# Edits to a minibinder against a RimJ/RimL family N-acetyltransferase

The target was a RimJ/RimL family protein N-acetyltransferase from Flavobacteriaceae.

Target sequence: MKTFKLLTDRLLLKSVEVSNLSEVHELLSIPEVDQYNALGIPTNKEVTNVYLQEWIDDFEMRKEFVFSIQNIANEEFMGLVSLKIGNPKYSIGSIWYKLHPDFWSKGYATESARRILKFSFEEIGLHRVEAGCAIENIGSVRVLEKIGMIKEGHKRKVLPLKTGWSDNYEFAMLEEDWK

Starting binder sequence: MSKEEKVKKFLEDYKKLVEEHPDERVLTNIRGQIMLQWAVENGEDVSVDELFPSDDPEEKEIREKLKKLLEKYKQ

Here is the predicted structure of the unmutated complex.
Amino acid sequence: MKTFKLLTDRLLLKSVEVSNLSEVHELLSIPEVDQYNALGIPTNKEVTNVYLQEWIDDFEMRKEFVFSIQNIANEEFMGLVSLKIGNPKYSIGSIWYKLHPDFWSKGYATESARRILKFSFEEIGLHRVEAGCAIENIGSVRVLEKIGMIKEGHKRKVLPLKTGWSDNYEFAMLEEDWK
Amino acid sequence: MSKEEKVKKFLEDYKKLVEEHPDERVLTNIRGQIMLQWAVENGEDVSVDELFPSDDPEEKEIREKLKKLLEKYKQ
Repeated sequence: MKTFKLLTDRLLLKSVEVSNLSEVHELLSIPEVDQYNALGIPTNKEVTNVYLQEWIDDFEMRKEFVFSIQNIANEEFMGLVSLKIGNPKYSIGSIWYKLHPDFWSKGYATESARRILKFSFEEIGLHRVEAGCAIENIGSVRVLEKIGMIKEGHKRKVLPLKTGWSDNYEFAMLEEDWK
Repeated sequence: MSKEEKVKKFLEDYKKLVEEHPDERVLTNIRGQIMLQWAVENGEDVSVDELFPSDDPEEKEIREKLKKLLEKYKQ
């Protein structure tokens, strides 16, 4: 399929493609980005290429929509944002994002995640969108709160991080919460 | 054939249908496509008419093609 694009005021969200390999590998290899990632830093580009190829295939299969986050003006790569489709019978999706540290604290994560919520509710027509984050990941907790997601739970020792088992907050938004 | 292979073959056929009818809005329904793929993967029954609603007579032919496509993978 051709490249799929979503737009915000400042950002171009573009379906990931083969040419993103080096940018994605660099992003996933940054310790600050990996801090709350159970999978860990990829050992080499071939590991990253497996992830990238799976994301490309899943986009075509409508199982997961992974987008590169780019500056709309100059197309500079800034990170990744995703909508995963759960069991279609239940009409539930989940979101995640990763942002290069150079772009933190500028509202880009919030802007990206909000656009994915719009895609989820208005274009796909999901009933519910979920997100989880480590309780120590204050930045992500803040982003999920700012986009209007509601904390519904606290899962104990669910993430196997380098520092040990970590707890997760569980957030959700329903279609009726979306304006 | 594995569930994954069955869904991939269904998607190939679905893409051919899209290419044969490039102006048909009914085929741009992402939600409908997701539900058909789920049905193929799990051997479940779904209503094409409910998933791809339209009162347009020209779209009825496309929906019948979708029904035949779904039946091809039913098992």

All structures and binding outcomes were computed predictions, not measurements.

## p.Ile34Leu and p.Met35Ala

The first mutant altered two neighbours in binder helix 2: Ile34, which lay against target Arg62, Ile85 and Pro88, and Met35, which also touched Pro88. It ranked far worse than the starting sequence. The binder could not be placed reliably, so new contacts were unknown. Either edit may have spoiled the nonpolar fit around Pro88.

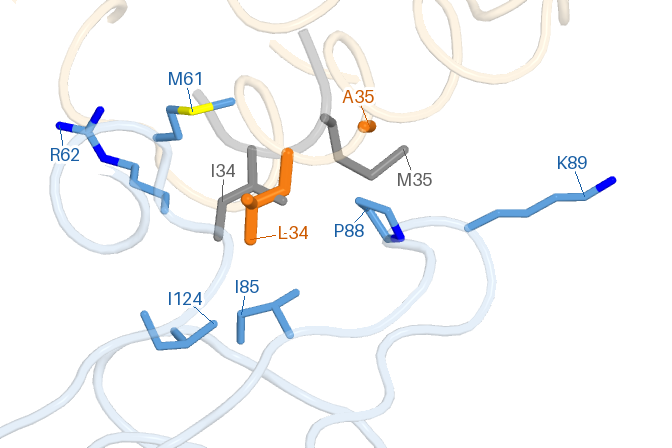
Edits p.Ile34Leu and p.Met35Ala near target Arg62, Ile85 and Pro88, with old side chains gray, new ones orange and target residues blue. Each close-up shows one of several predicted models, with close polar atoms joined by dashes; the text follows the consensus of the predictions, so the two can differ.

## p.Gln37Asp

Aspartate replaced binder Gln37 in helix 2, which hydrogen-bonded to the backbone of target Met61. By the model, this mutant was less likely to bind. No dependable binding arrangement emerged, possibly because aspartate cannot donate a hydrogen bond to a backbone carbonyl.

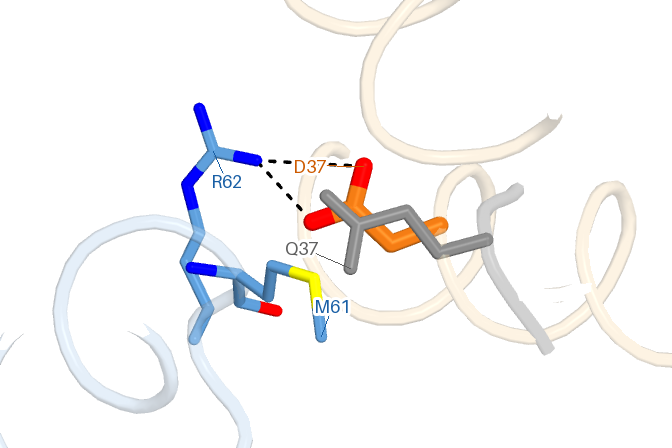
Edit p.Gln37Asp beside target Met61 and Arg62.

## p.Gln37Asn

The same glutamine, bonded to the target Met61 backbone, was changed to asparagine. The mutant ranked better and became the parent sequence. Asn37 kept the bond, while binder Glu4, Ile30 and Ile34 gained contacts with target Met61, Phe4 and Phe65, respectively. The shorter amide may have let the binder settle closer.

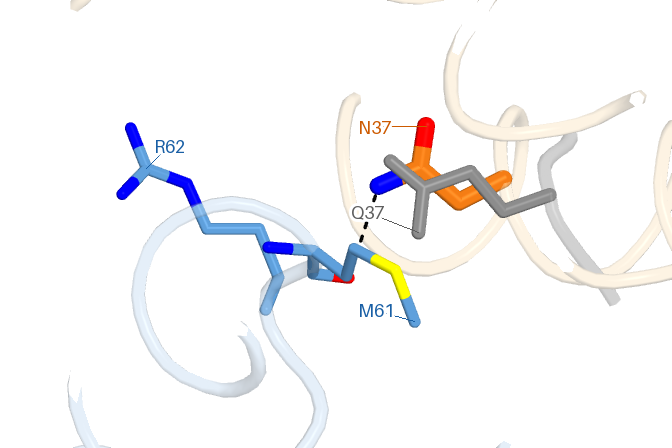
Edit p.Gln37Asn beside target Met61 and Arg62.

## p.Glu4Tyr

In binder helix 1, Glu4, which touched target Met61, became tyrosine. The ranking was essentially unchanged, and the edit was not kept. Tyr4 still touched Met61 and added a hydrogen bond to target Asp57, which perhaps only replaced bonds to water.

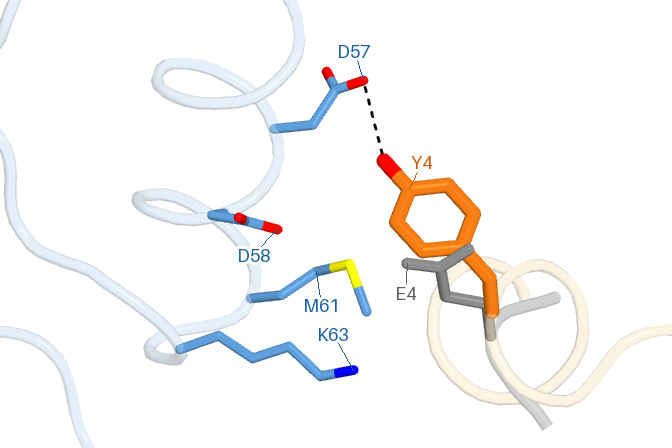
Edit p.Glu4Tyr with target Asp57, Asp58, Met61 and Lys63.

## p.Arg31Trp and p.Gln33Ala

This mutant changed binder Arg31, which rested on target Ile124, and Gln33, which hydrogen-bonded to target Arg62, both from helix 2. It ranked worse than the parent sequence and was dropped. Trp31 covered target Pro88, Ser91, Ile124 and Leu126, but Ala33 touched Arg62 without bonding. Binder Ile30 lost target Phe4, and binder Ile34 lost Ile124. These losses may have outweighed the added packing.

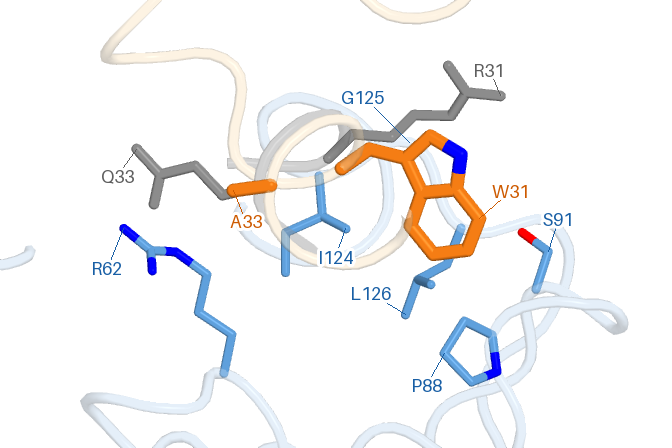
Edits p.Arg31Trp and p.Gln33Ala among target Arg62, Pro88, Ser91, Ile124 and Leu126.

## p.Leu11Val

Binder Leu11 in helix 1, which contacted target Met61, was shortened to valine. The model judged binding more likely, and the edit joined p.Gln37Asn in the parent sequence. Val11 touched target Glu60 and Met61. Binder Gln33 gained packing against target Arg62, although binder Glu4 and Trp38 lost target Met61 and Lys89, respectively. A smaller side chain probably suited this close approach of helices.

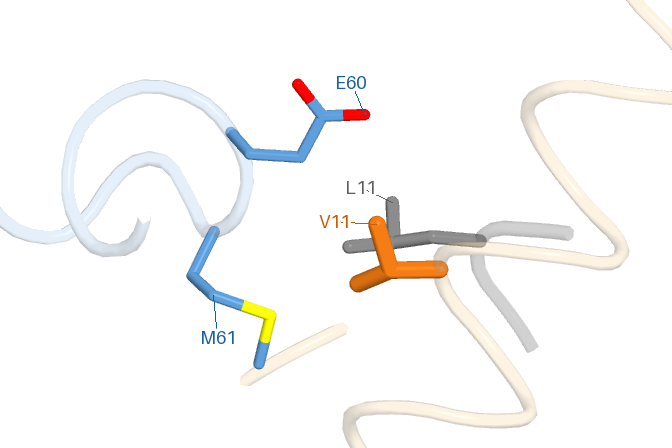
Edit p.Leu11Val facing target Glu60 and Met61.

## p.Gln33Arg

Arginine replaced binder Gln33, which both hydrogen-bonded to and lay against target Arg62. This mutant ranked far below the parent sequence. The bond was gone and Arg33 brought a positive charge close to Arg62, suggesting that repulsion compounded the loss.

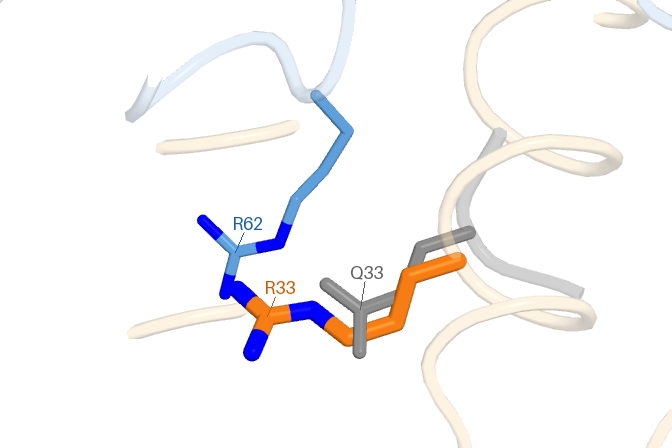
Edit p.Gln33Arg next to target Arg62.

## p.Ile34Val

Binder Ile34, in contact with target Arg62, Ile85 and Pro88, became valine. Predicted binding was less likely, so isoleucine stayed. Val34 no longer reached Ile85, and binder Ile30 lost target Phe119, although binder Trp38 gained contacts with target Asn87 and Lys89. Isoleucine's extra carbon apparently helped fill this nonpolar site.

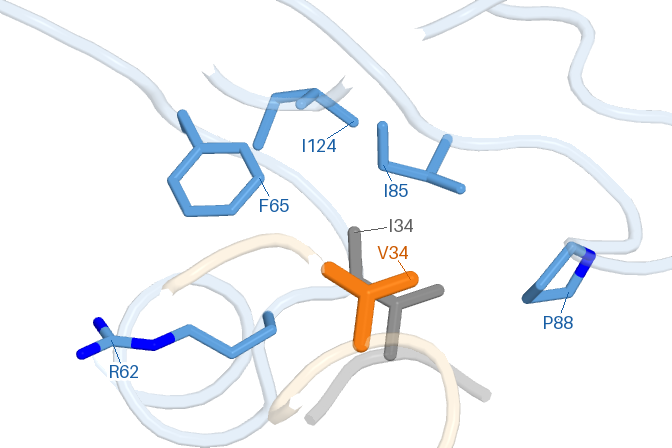
Edit p.Ile34Val among target Arg62, Phe65, Ile85 and Pro88.

## p.Glu24Ser and p.Ile30Leu

Two binder residues changed: Glu24, in a loop without persistent target contact, and Ile30, in helix 2 against target Phe4, Phe65, Phe119 and Ile124. The pair ranked better, and both entered the parent sequence. Ser24 also made no lasting contact, whereas Leu30 exchanged Phe65 for target Arg62. Binder Trp38 regained target Lys89, while binder Val11 and Gln33 lost some packing. Leucine's different branching was the likelier cause, but neither edit was tested alone.

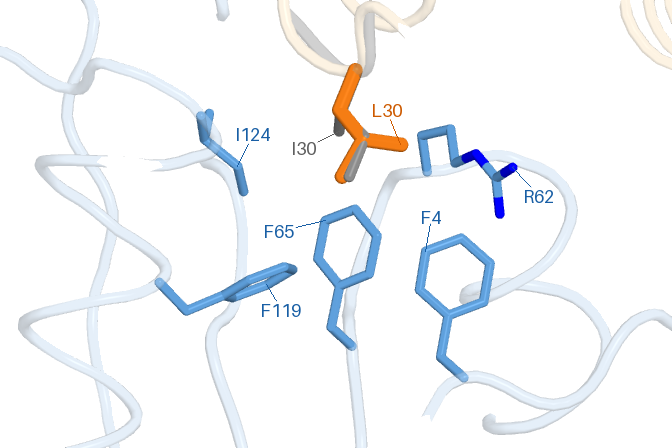
Edit p.Ile30Leu among target Phe4, Arg62, Phe65, Phe119 and Ile124.

## p.Arg31Tyr

Tyrosine replaced binder Arg31, which now only grazed target Ser91, Ile124 and Gly125. The mutant ranked worse and was set aside. Tyr31 settled on Ile124 while binder Ile34 lost that contact, so the ring may have displaced a more useful partner.

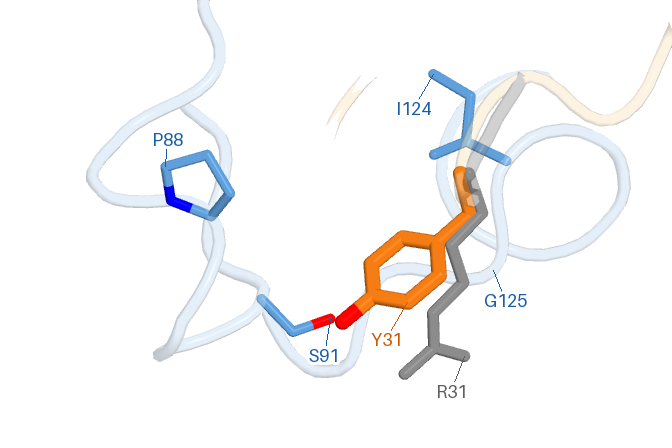
Edit p.Arg31Tyr near target Pro88, Ser91, Ile124 and Gly125.

## p.Lys8Val and p.Trp38Ile

These edits replaced binder Lys8, which brushed target Met61 from helix 1, and binder Trp38, which covered target Pro88 and Lys89 from helix 2. Binding became far less likely, by the model. Val8 lay against Met61, but Ile38 reached only Pro88. Loss of the broad indole ring was a plausible cause, though not separable from the other edit.

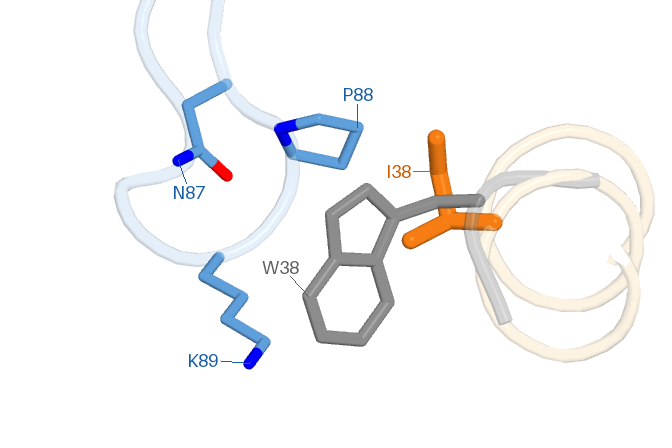
Edit p.Trp38Ile beside target Asn87, Pro88 and Lys89.

## p.Gln33Arg and p.Asn37Gln

Binder Gln33, hydrogen-bonded to target Arg62, became arginine, and binder Asn37, bonded to the target Met61 backbone, reverted to glutamine. The result ranked worse than the parent sequence. Gln37 kept its bond, and Arg33 bonded to the target Glu60 backbone but sat against the like-charged Arg62. Both substitutions were disfavoured in earlier single-edit comparisons, so both may have contributed.

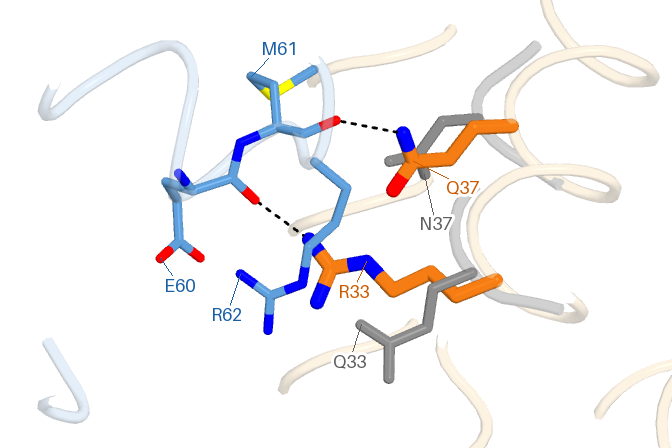
Edits p.Gln33Arg and p.Asn37Gln with target Glu60, Met61 and Arg62.

## p.Arg31Gly and p.Trp38Leu

Binder Arg31, in light contact with target Ser91, Ile124 and Gly125, was changed together with binder Trp38, which lay over target Pro88 and Lys89. The mutant ranked far worse. Gly31 skimmed target Glu123 and Ile124, Leu38 kept both of tryptophan's partners, and binder Glu44 gained a salt bridge to Lys89. These contacts did not explain the drop; glycine may have destabilised the helix, or leucine buried less surface.

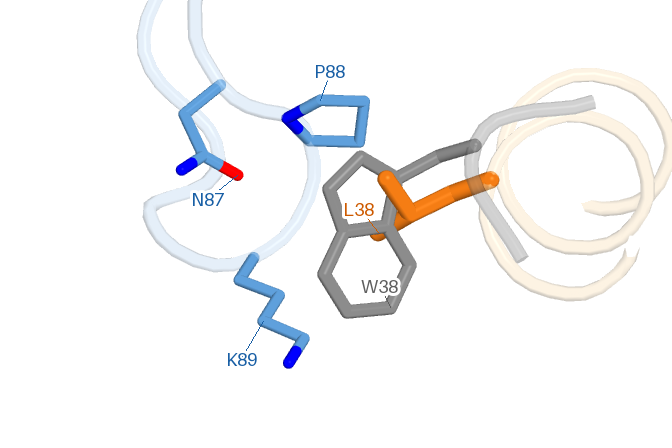
Edit p.Trp38Leu beside target Asn87, Pro88 and Lys89.

## p.Val7Arg and p.Val11Ser

Polar residues replaced binder Val7 and Val11, which both touched target Met61 from helix 1. By the model, binding was about as likely as before, and the parent sequence stood. Both new residues touched Met61. Arg7 hydrogen-bonded to its backbone, while binder Asn37 lost its own bond there, and Arg7 also approached the positive target Lys63. New salt bridges, from binder Lys8 and Glu44 to target Asp57 and Lys89 respectively, may have offset the costs.

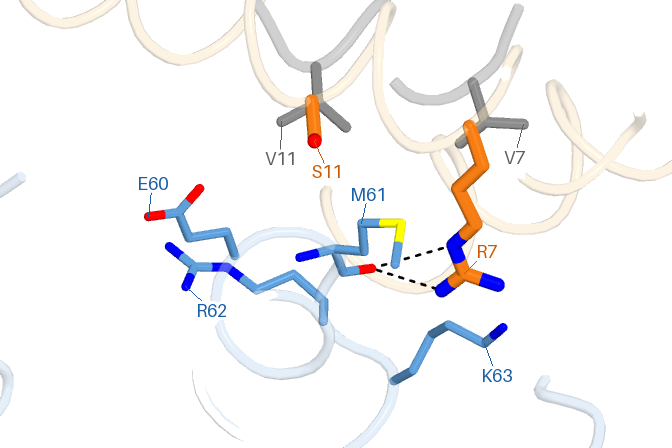
Edits p.Val7Arg and p.Val11Ser with target Glu60, Met61, Arg62 and Lys63.

## p.Val7Asn and p.Arg31His

This mutant altered binder Val7, which rested on target Met61, and binder Arg31, at the fringe of target Ser91, Ile124 and Gly125. It ranked below the parent sequence. Asn7 and His31 made only glancing contact with Met61 and Ile124, respectively. Reduced packing on methionine may have mattered, as may the removal of arginine.

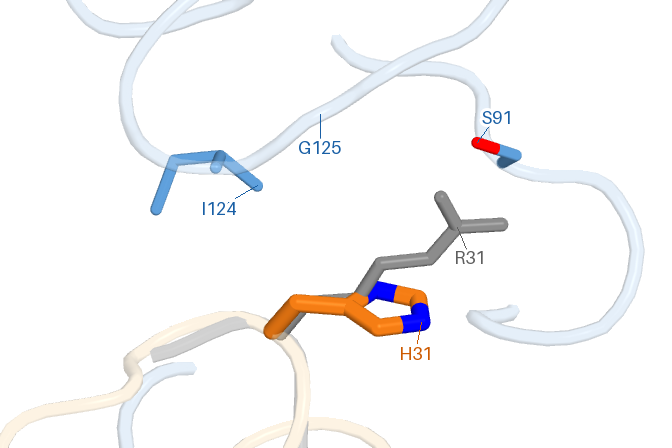
Edit p.Arg31His near target Ser91, Ile124 and Gly125.

## p.Arg31Trp and p.Gln33Tyr

Aromatic residues replaced binder Arg31, which lightly touched target Ser91, Ile124 and Gly125, and binder Gln33, the hydrogen-bond partner of target Arg62. The model found this mutant far less likely to bind. Trp31 again spread over target Pro88, Ser91, Ile124 and Leu126, and salt bridges formed elsewhere, but Tyr33 merely leaned on Arg62. Losing glutamine's bond probably contributed, as in the other mutants at position 33.

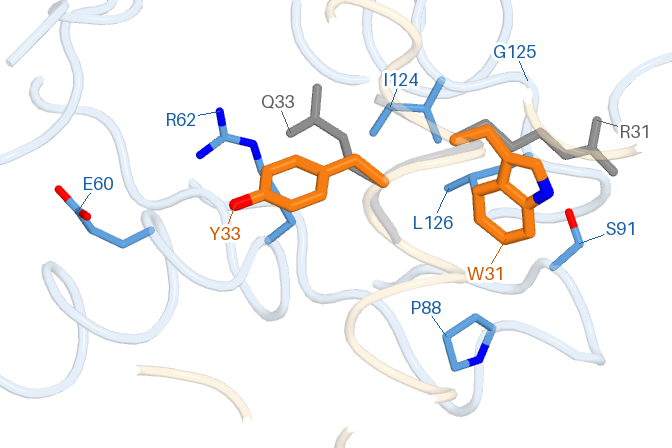
Edits p.Arg31Trp and p.Gln33Tyr among target Arg62, Pro88, Ser91, Ile124 and Leu126.

## p.Leu11Val, p.Glu24Ser, p.Ile30Leu and p.Gln37Asn combined

The best design carried these four edits. It ranked far better than the starting sequence, and its interface was predicted with confidence.

Final binder sequence: MSKEEKVKKFVEDYKKLVEEHPDSRVLTNLRGQIMLNWAVENGEDVSVDELFPSDDPEEKEIREKLKKLLEKYKQ

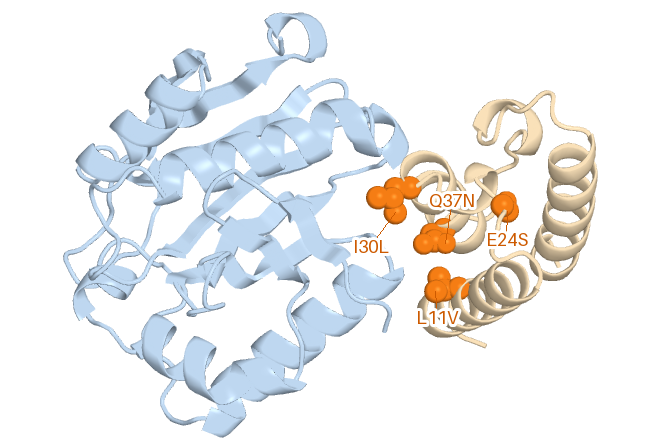
The whole final complex, with the target pale blue, the binder pale orange and side chains that differ from the start as orange spheres.

The predictions favoured an interface carried mainly by binder helix 2. Its nonpolar core comprised Leu30 against target Phe4, Arg62, Phe119 and Ile124, and an isoleucine at binder position 34, long enough to reach target Ile85. Binder Met35 and Trp38 covered target Pro88, though neither was edited alone. Neutral amides were preferred alongside: binder Gln33 bonding to target Arg62, and the short Asn37 to the target Met61 backbone. In binder helix 1, compact Val7 and Val11 suited Met61, although one polar pair was tolerated, and binder Lys15 formed a salt bridge with target Glu60.

The predictions disfavoured positive charge at binder position 33, negative charge at 37 and a shorter side chain at 34. Every mutant replacing binder Arg31 or Trp38 also ranked worse, mostly with a second edit present. Extra contacts from bulky residues did not by themselves make predicted binding more likely.